Minibinder recognition of HypA

The target was hydrogenase maturation factor HypA.

Target sequence: MHELALAQGMLDIATEELSRHNCKRLTLLRVNVGAMSGVVPECLDFAFSSLVQGTVHEGARLEIVKIPLKLKCICGEEFEADNGPFDLPACPKCGEVIGHRVLAGKEMQVDWIEGE

Starting binder, the first reference: PLPPNIDFEDEAEVEEYIEEAVREAMPDAEAVDVTVDGNFFDITITTDGKTKEYLLPDDEDAFEYRLNLFLQYLREQQ

Modelled complex:
């Protein structure tokens, strides 16, 4: 599963970095997940919860910030799209559906890690 | 936007800037310690005798944005 491998990788980085500083337990991992990241937030959350269960990190929370798709049309209009990656968003000003530049929504990155 | 005078190659300046911002957001903090460690800003905060550690990626392009989000998070914890 793509989300399981991603969750495992983030957990490995987080716990390794925390172990370098007298911290024994991860309590929170906060991440940005864009609408066009290819990551399903609910699947990522489930995978993370499954991976920490039964470990010293059990109870750690994954906080997911969903980042909407933000586009810039060739006409200059900047707009947010509700659509998933399978729908072609139309510019609300000129109606164009192709050639948009992605300004935001591809994120898959850590905001911060909390430990104790 | 980024403070015009902060030099990200000067780790002590960055550490001091973050520490002052955290102390302002959490005036009741008993201790705040900030170091640059690998690819992270390592922020240790002690309140009510309890110490928590926060690791923020040291991405210069997102520095002000991420720090402001983190400071807001800290204010909400009080």
């Amino acid at each position: 599963m793509h989300e399981l491998a991603l969750a495992q990788g983030m957990l490995d980085i987080a716990t390794e970095e925390l172990s370098r500083h007298n911290c024994k337990r991860l309590t929170l991992l906060r991440v940005n997940v864009g609408a066009m990241s290819g990551v399903v937030p609910e699947c990522l959350d489930f995978a993370f919860s499954s991976l920490v269960q039964g470990t010293v990190h059990e109870g750690a929370r994954l906080e997911i910030v969903k980042i909407p798709l933000k586009l810039k049309c060739i006409c200059g209009e900047e707009f947010e799209a509700d659509n998933g990656p399978f729908d072609l968003p139309a510019c609300p000003k000129c109606g164009e559906v192709i050639g948009h530049r992605v300004l935001a929504g591809k994120e898959m990155q850590v905001d911060w890690i909390e430990g104790e | 936007p980024l403070p015009p005078n902060i030099d990200f190659e000067d780790e002590a300046e960055v550490e001091e800037y973050i520490e002052e911002a955290v102390r302002e957001a959490m005036p009741d903090a008993e201790a705040v310690d900030v170091t640059v460690d690998g690819n992270f800003f390592d922020i240790t905060i002690t309140t009510d005798g309890k110490t928590k550690e926060y690791l923020l990626p040291d991405d210069e392009d997102a520095f002000e944005y991420r720090l402001n989000l983190f400071l807001q998070y800290l204010r909400e914890q009080q």

All structures and effects described here were computed, and none was confirmed by experiment.

1. The binder mutations Glu53→Gln, Leu55→Glu and Leu56→Gln lowered predicted affinity sharply. In the reference, these residues of the third strand lay along the target, Leu55 against its Glu17, Leu18 and Ile113, and Leu56 against its Trp112. The mutant could not be placed reliably, perhaps because two nonpolar contacts had turned polar, one bringing an acid toward Glu17.

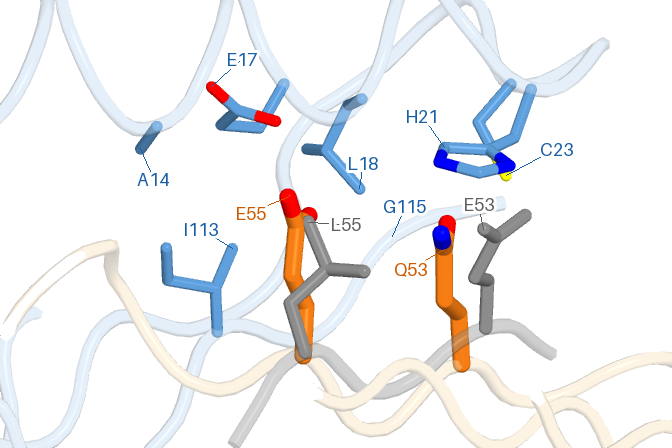
Leu55→Glu and Glu53→Gln are overlaid on the reference pose, with old side chains gray, new ones orange, and target residues, including Glu17, Leu18 and His21, blue. In every panel, a dashed line is a polar contact in that particular model; only those that persist from model to model count as bonds in the text.

2. Tyr54→Asp, Leu55→Phe and Leu56→Val were together expected to hurt greatly. No dependable complex emerged. Binder Tyr54 had hydrogen-bonded to target Glu114, which an aspartate might repel, and valine offered less reach toward target Trp112. The effects could not be separated.

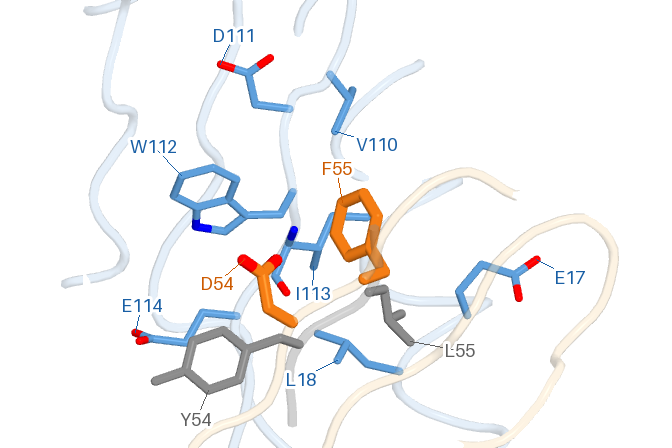
Leu55→Phe and Tyr54→Asp are overlaid on the reference pose near target Leu18, Ile113 and Glu114.

3. With Phe40→Arg, Asp42→Ser and Phe70→Ile, predicted affinity was far lower. Binder Phe40 had rested on target Glu17 and Ile113, Asp42 had hydrogen-bonded to target His21, and Phe70 had touched target Trp112. Removing two aromatic contacts may explain why the binding geometry became uncertain.

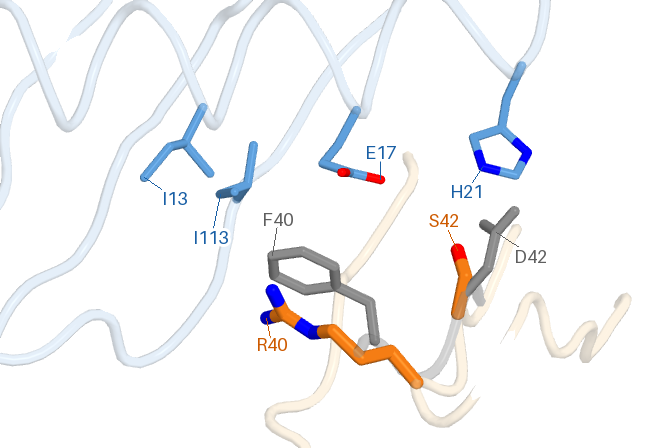
Phe40→Arg and Asp42→Ser appear on the reference pose beside target Glu17, His21 and Ile113.

4. The single mutation Tyr73→His lowered predicted affinity. From the binder's second helix, tyrosine had touched target Leu28 and Trp112 and hydrogen-bonded to Glu114. Histidine kept only the Trp112 contact, and binder Tyr54 also lost its bond to Glu114. The longer phenol apparently spanned this patch better.

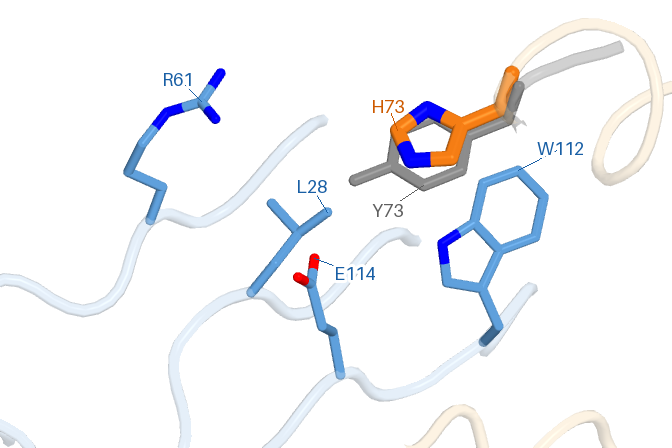
Tyr73→His is shown with target Leu28, Trp112 and Glu114.

5. Combining Phe40→Gln, Asp42→Gly and Phe70→Ile brought a large drop in predicted affinity. As in mutant 3, both rings were gone and no trustworthy placement resulted. Glycine also removed the side chain facing target His21 and may have loosened the binder's second strand.

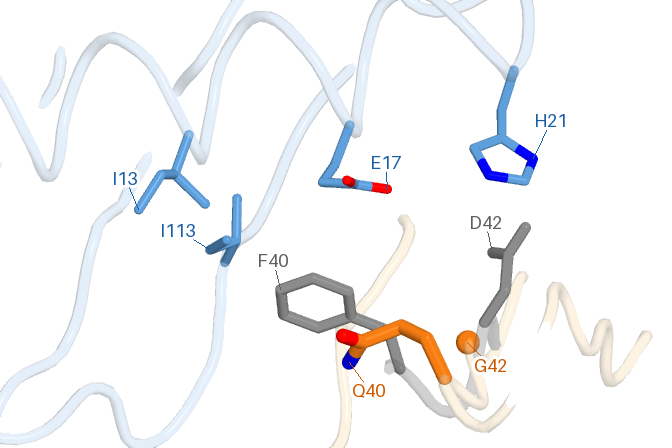
Phe40→Gln and Asp42→Gly are drawn on the reference pose with target Glu17, His21 and Ile113.

6. Arg66→Tyr alone was expected to hurt severely. This arginine, on the binder's second helix, had lain against target Asp111 and hydrogen-bonded to the backbone of Val110 and Asp111. The mutant's position was unresolved, suggesting that a rigid, neutral ring could not replace a flexible, cationic donor here.

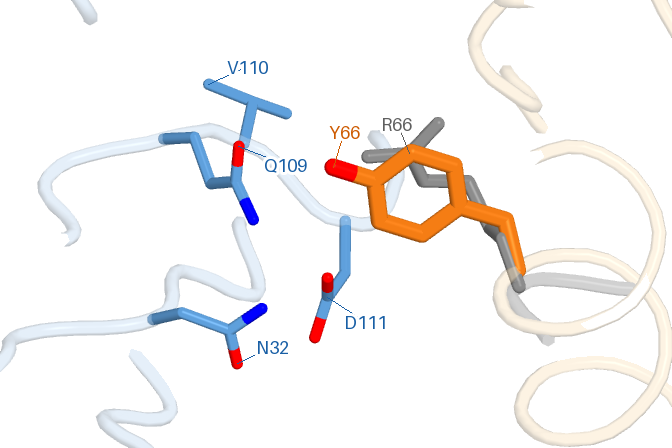
Arg66→Tyr is overlaid on the reference pose near target Val110 and Asp111.

7. The mutant carrying Tyr54→Asn, Leu55→Trp and Arg66→His had much lower predicted affinity. It altered the binder's partners for target Glu114, Leu18 and Asp111 at once and gave no reliable complex. Given mutant 6, loss of the arginine was a plausible contributor.

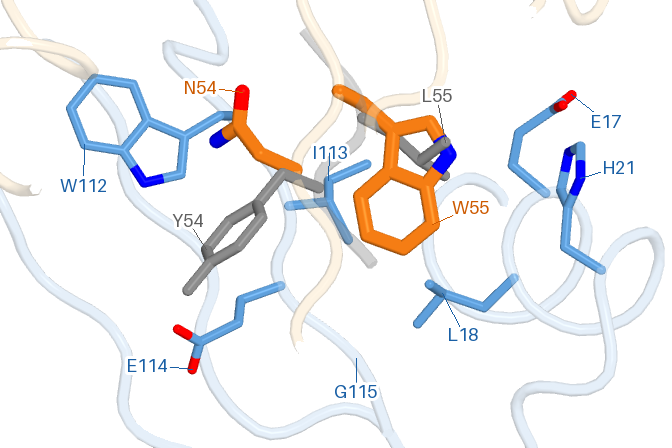
Leu55→Trp and Tyr54→Asn appear on the reference pose with target Leu18, His21 and Glu114.

8. Leu56→Asp, Leu69→Met and Phe70→Tyr reduced predicted affinity steeply. All three original side chains had touched target Trp112. The mutant could not be positioned with any certainty, but a carboxylate beside that indole would probably be costly to strip of water.

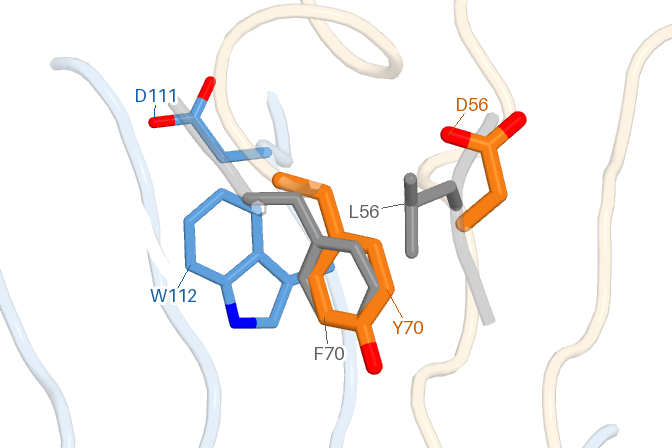
Phe70→Tyr and Leu56→Asp are overlaid on the reference pose beside target Asp111 and Trp112.

9. Phe40→Leu, Glu53→Leu and Pro57→Val were expected to hurt. Binder Leu53 reached target Leu18 but could not keep the hydrogen bond to His21, while Val57 gained a backbone bond to target Asp111. Leu40 fell short of target Ile113, and binder Asp37 and Asp42 came close to the like-charged target Glu17. The costs seemingly outweighed the gains.

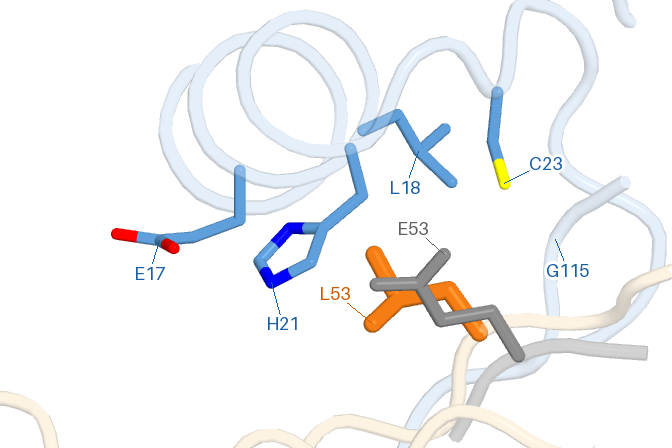
Glu53→Leu is shown with target Leu18, His21 and Cys23.

10. Glu53→His raised predicted affinity, and this mutant became the reference. Histidine retained the contact with target Cys23 and the backbone bond to Gly115, but no longer engaged His21, and binder Tyr73 lost its bond to target Glu114. These contacts did not explain the gain, although shedding negative charge near an acidic surface may have helped.

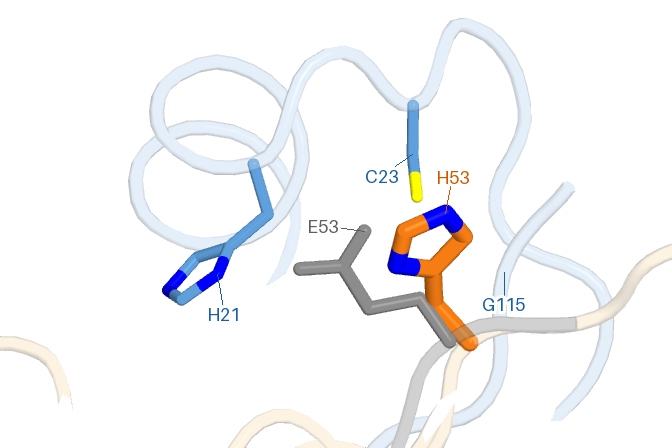
Glu53→His is shown with target His21, Cys23 and Gly115.

11. Ile6→Val, Leu69→Ala and Glu76→Arg were expected to help, and all three entered the reference. Binder Ala69 still touched target Trp112, Val6 lay in a loop without lasting target contact, and Arg76 sat near the like-charged target Arg30. Elsewhere, binder Asp37 gained a salt bridge to target Arg20 and a hydrogen bond to His21, while binder Tyr73 replaced Tyr54 in bonding to target Glu114. The benefit may have been indirect and could not be assigned to one mutation.

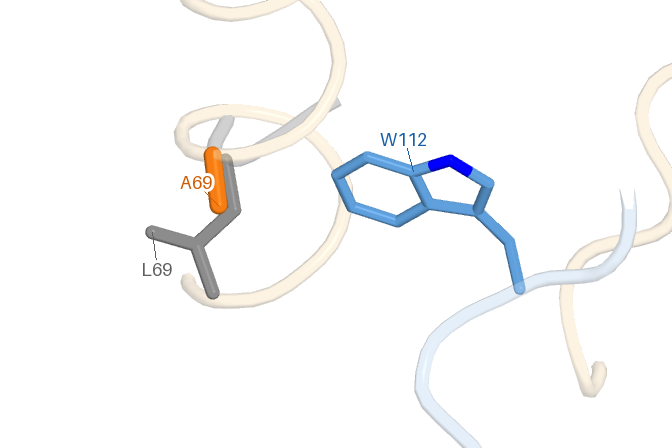
Leu69→Ala is shown beside target Trp112.

12. Asp33→Thr, Asp42→His and Lys52→Thr left predicted affinity about the same, so the reference was retained. Binder position 33 remained out of steady contact, and His42 touched target His21 as aspartate had. Thr52 met target Glu114 without lysine's salt bridge, a loss that was apparently minor or offset.

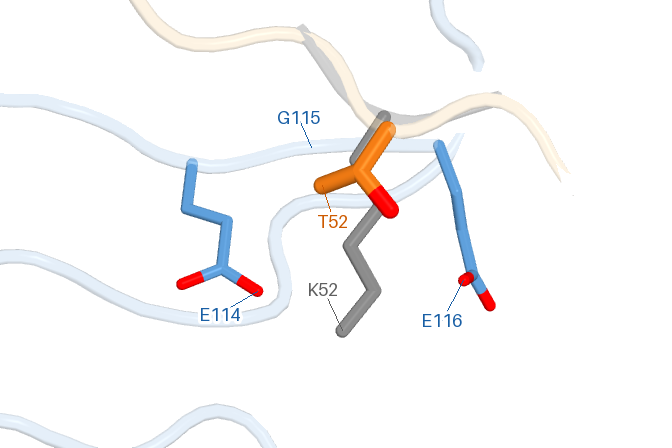
Lys52→Thr is shown with target Glu114, Gly115 and Glu116.

13. After Tyr54→Arg, Leu56→Phe and Phe70→Tyr, predicted affinity was far lower. Arginine might have complemented target Glu114, but no credible arrangement was found. As in mutant 8, binder positions 56 and 70 had both changed, so disturbed packing around target Trp112 was one possible cause.

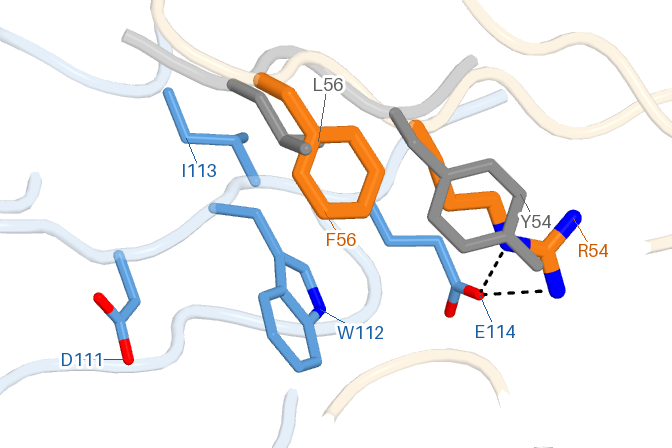
Tyr54→Arg and Leu56→Phe are shown with target Trp112 and Glu114.

14. Asp42→His, Leu55→Phe and Pro57→Arg gave higher predicted affinity and were carried into the reference. Proline had only grazed the target's strand. Arg57 formed a salt bridge with its Asp111 and hydrogen bonds to Gln109 and the Val110 backbone; having the amide hydrogen that proline lacks, it also paired with the Asp111 backbone. Binder Phe55 kept leucine's partners, His42 hydrogen-bonded to target His21, and Phe40 gained contacts with target Ile13 and Val110, although Arg66 lost its bond to the Asp111 backbone. The new arginine network was the most visible change, but its share was not isolated.

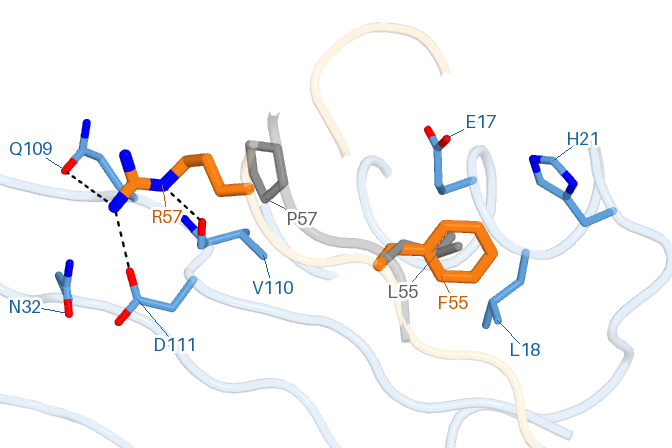
Leu55→Phe and Pro57→Arg are shown with target Leu18, His21, Gln109 and Asp111.

15. Phe40→Tyr, Lys52→Phe and Phe55→Trp were expected to hurt. Binder Trp55 added a contact with target Cys23 and a hydrogen bond to His21, whereas Tyr40 lost target Val110 and Phe52 found no lasting partner. The contacts gave no clear explanation, though the bulkier rings may have fitted less well.

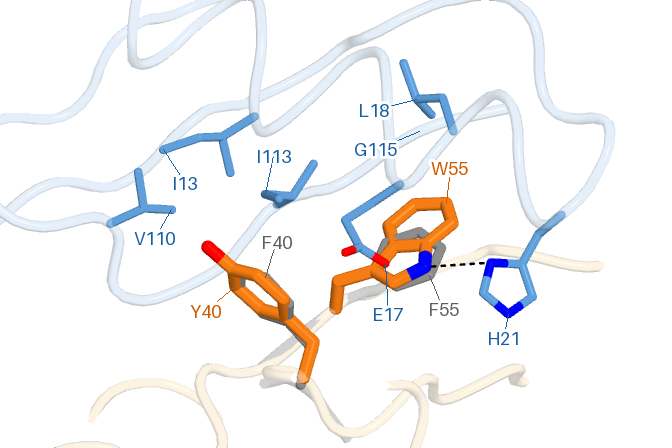
Phe55→Trp and Phe40→Tyr are shown with target Glu17, His21, Val110 and Ile113.

16. With Arg57→Lys, Phe70→Leu and Tyr73→Asp, predicted affinity fell greatly. Binder Lys57 kept the backbone bond to target Asp111 but lost the salt bridge and the bonds to Gln109 and Val110. Leu70 still touched target Trp112, while Asp73 gave up tyrosine's contacts and placed an acid near target Glu114. Both lost bonding and repulsion probably contributed.

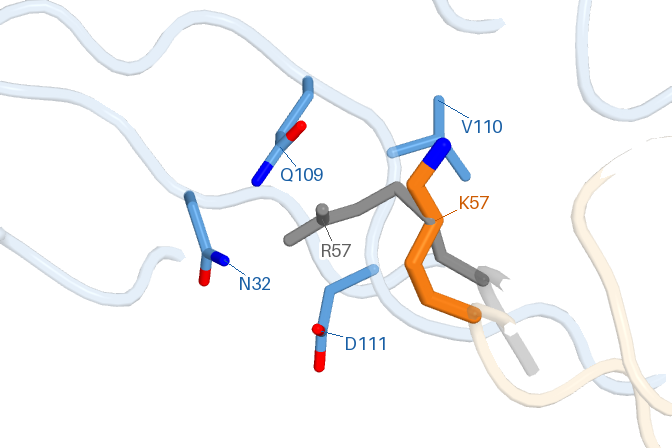
Arg57→Lys is shown with target Gln109, Val110 and Asp111.

17. The reversion Ala69→Leu was predicted to be roughly neutral, and alanine stayed. Either side chain touched target Trp112, which suggested that the gain in mutant 11 owed little to this position.

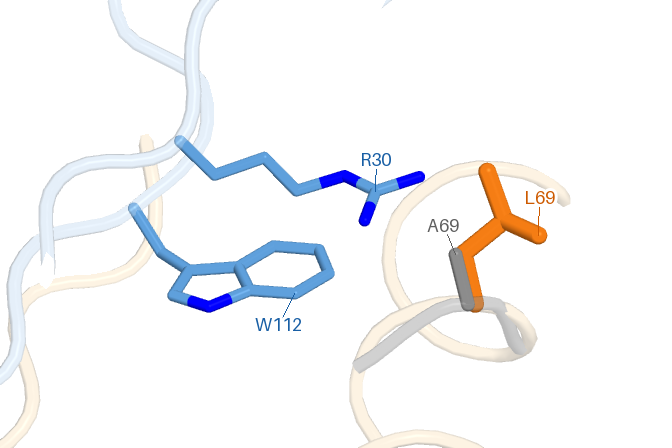
Ala69→Leu is shown with target Arg30 and Trp112.

18. Phe40→Ser lowered predicted affinity. The ring had bridged the target's helix, at Ile13 and Glu17, and its strand, at Val110 and Ile113, whereas serine merely brushed Glu17. Binder His42 also lost its bond to target His21, so the ring may have steadied neighboring contacts too.

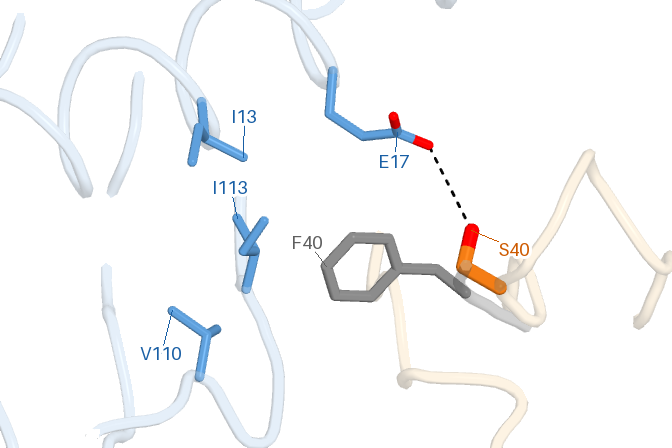
Phe40→Ser is shown with target Ile13, Glu17, Val110 and Ile113.

The best design was mutant 14, with far higher predicted affinity than the starting binder and a confidently modelled interface. It carried Ile6→Val, Asp42→His, Glu53→His, Leu55→Phe, Pro57→Arg, Leu69→Ala and Glu76→Arg.

Final binder: PLPPNVDFEDEAEVEEYIEEAVREAMPDAEAVDVTVDGNFFHITITTDGKTKHYFLRDDEDAFEYRLNAFLQYLRRQQ

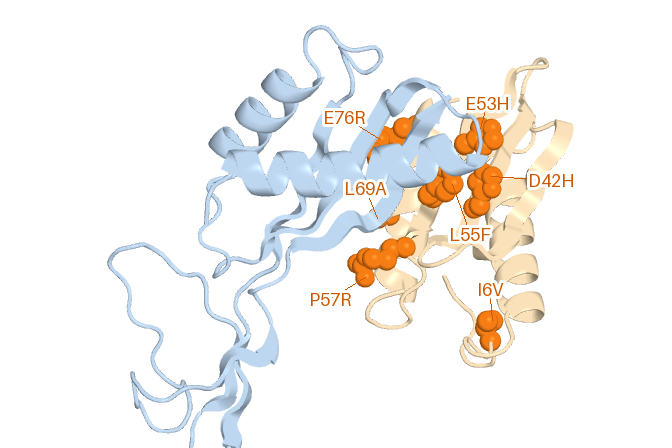
The final complex shows the target in pale blue and the binder in pale orange, with side chains changed from the start as orange spheres.

The predictions favored a binder strand paired through positions 53, 55 and 57 with the backbone of target Gly115, Ile113 and Asp111. Histidine was preferred to glutamate at 53. Arg57 facing target Asp111, Phe55 against target Leu18 and His42 beside target His21 were favored as a set. Binder Phe40 supplied a nonpolar ring between the target's helix and strand, and Asp37 an acid for target Arg20. Target Trp112 was best served by binder Leu56, Phe70 and Tyr73, with Tyr73 and Tyr54 bonding to target Glu114; position 69 accepted alanine or leucine.

Single mutations in the binder argued against serine at 40, tyrosine in place of Arg66 and histidine at 73. With less certainty, combined mutations argued against acids facing target Glu17, Trp112 or Glu114, and against disturbing binder Leu56 and Phe70.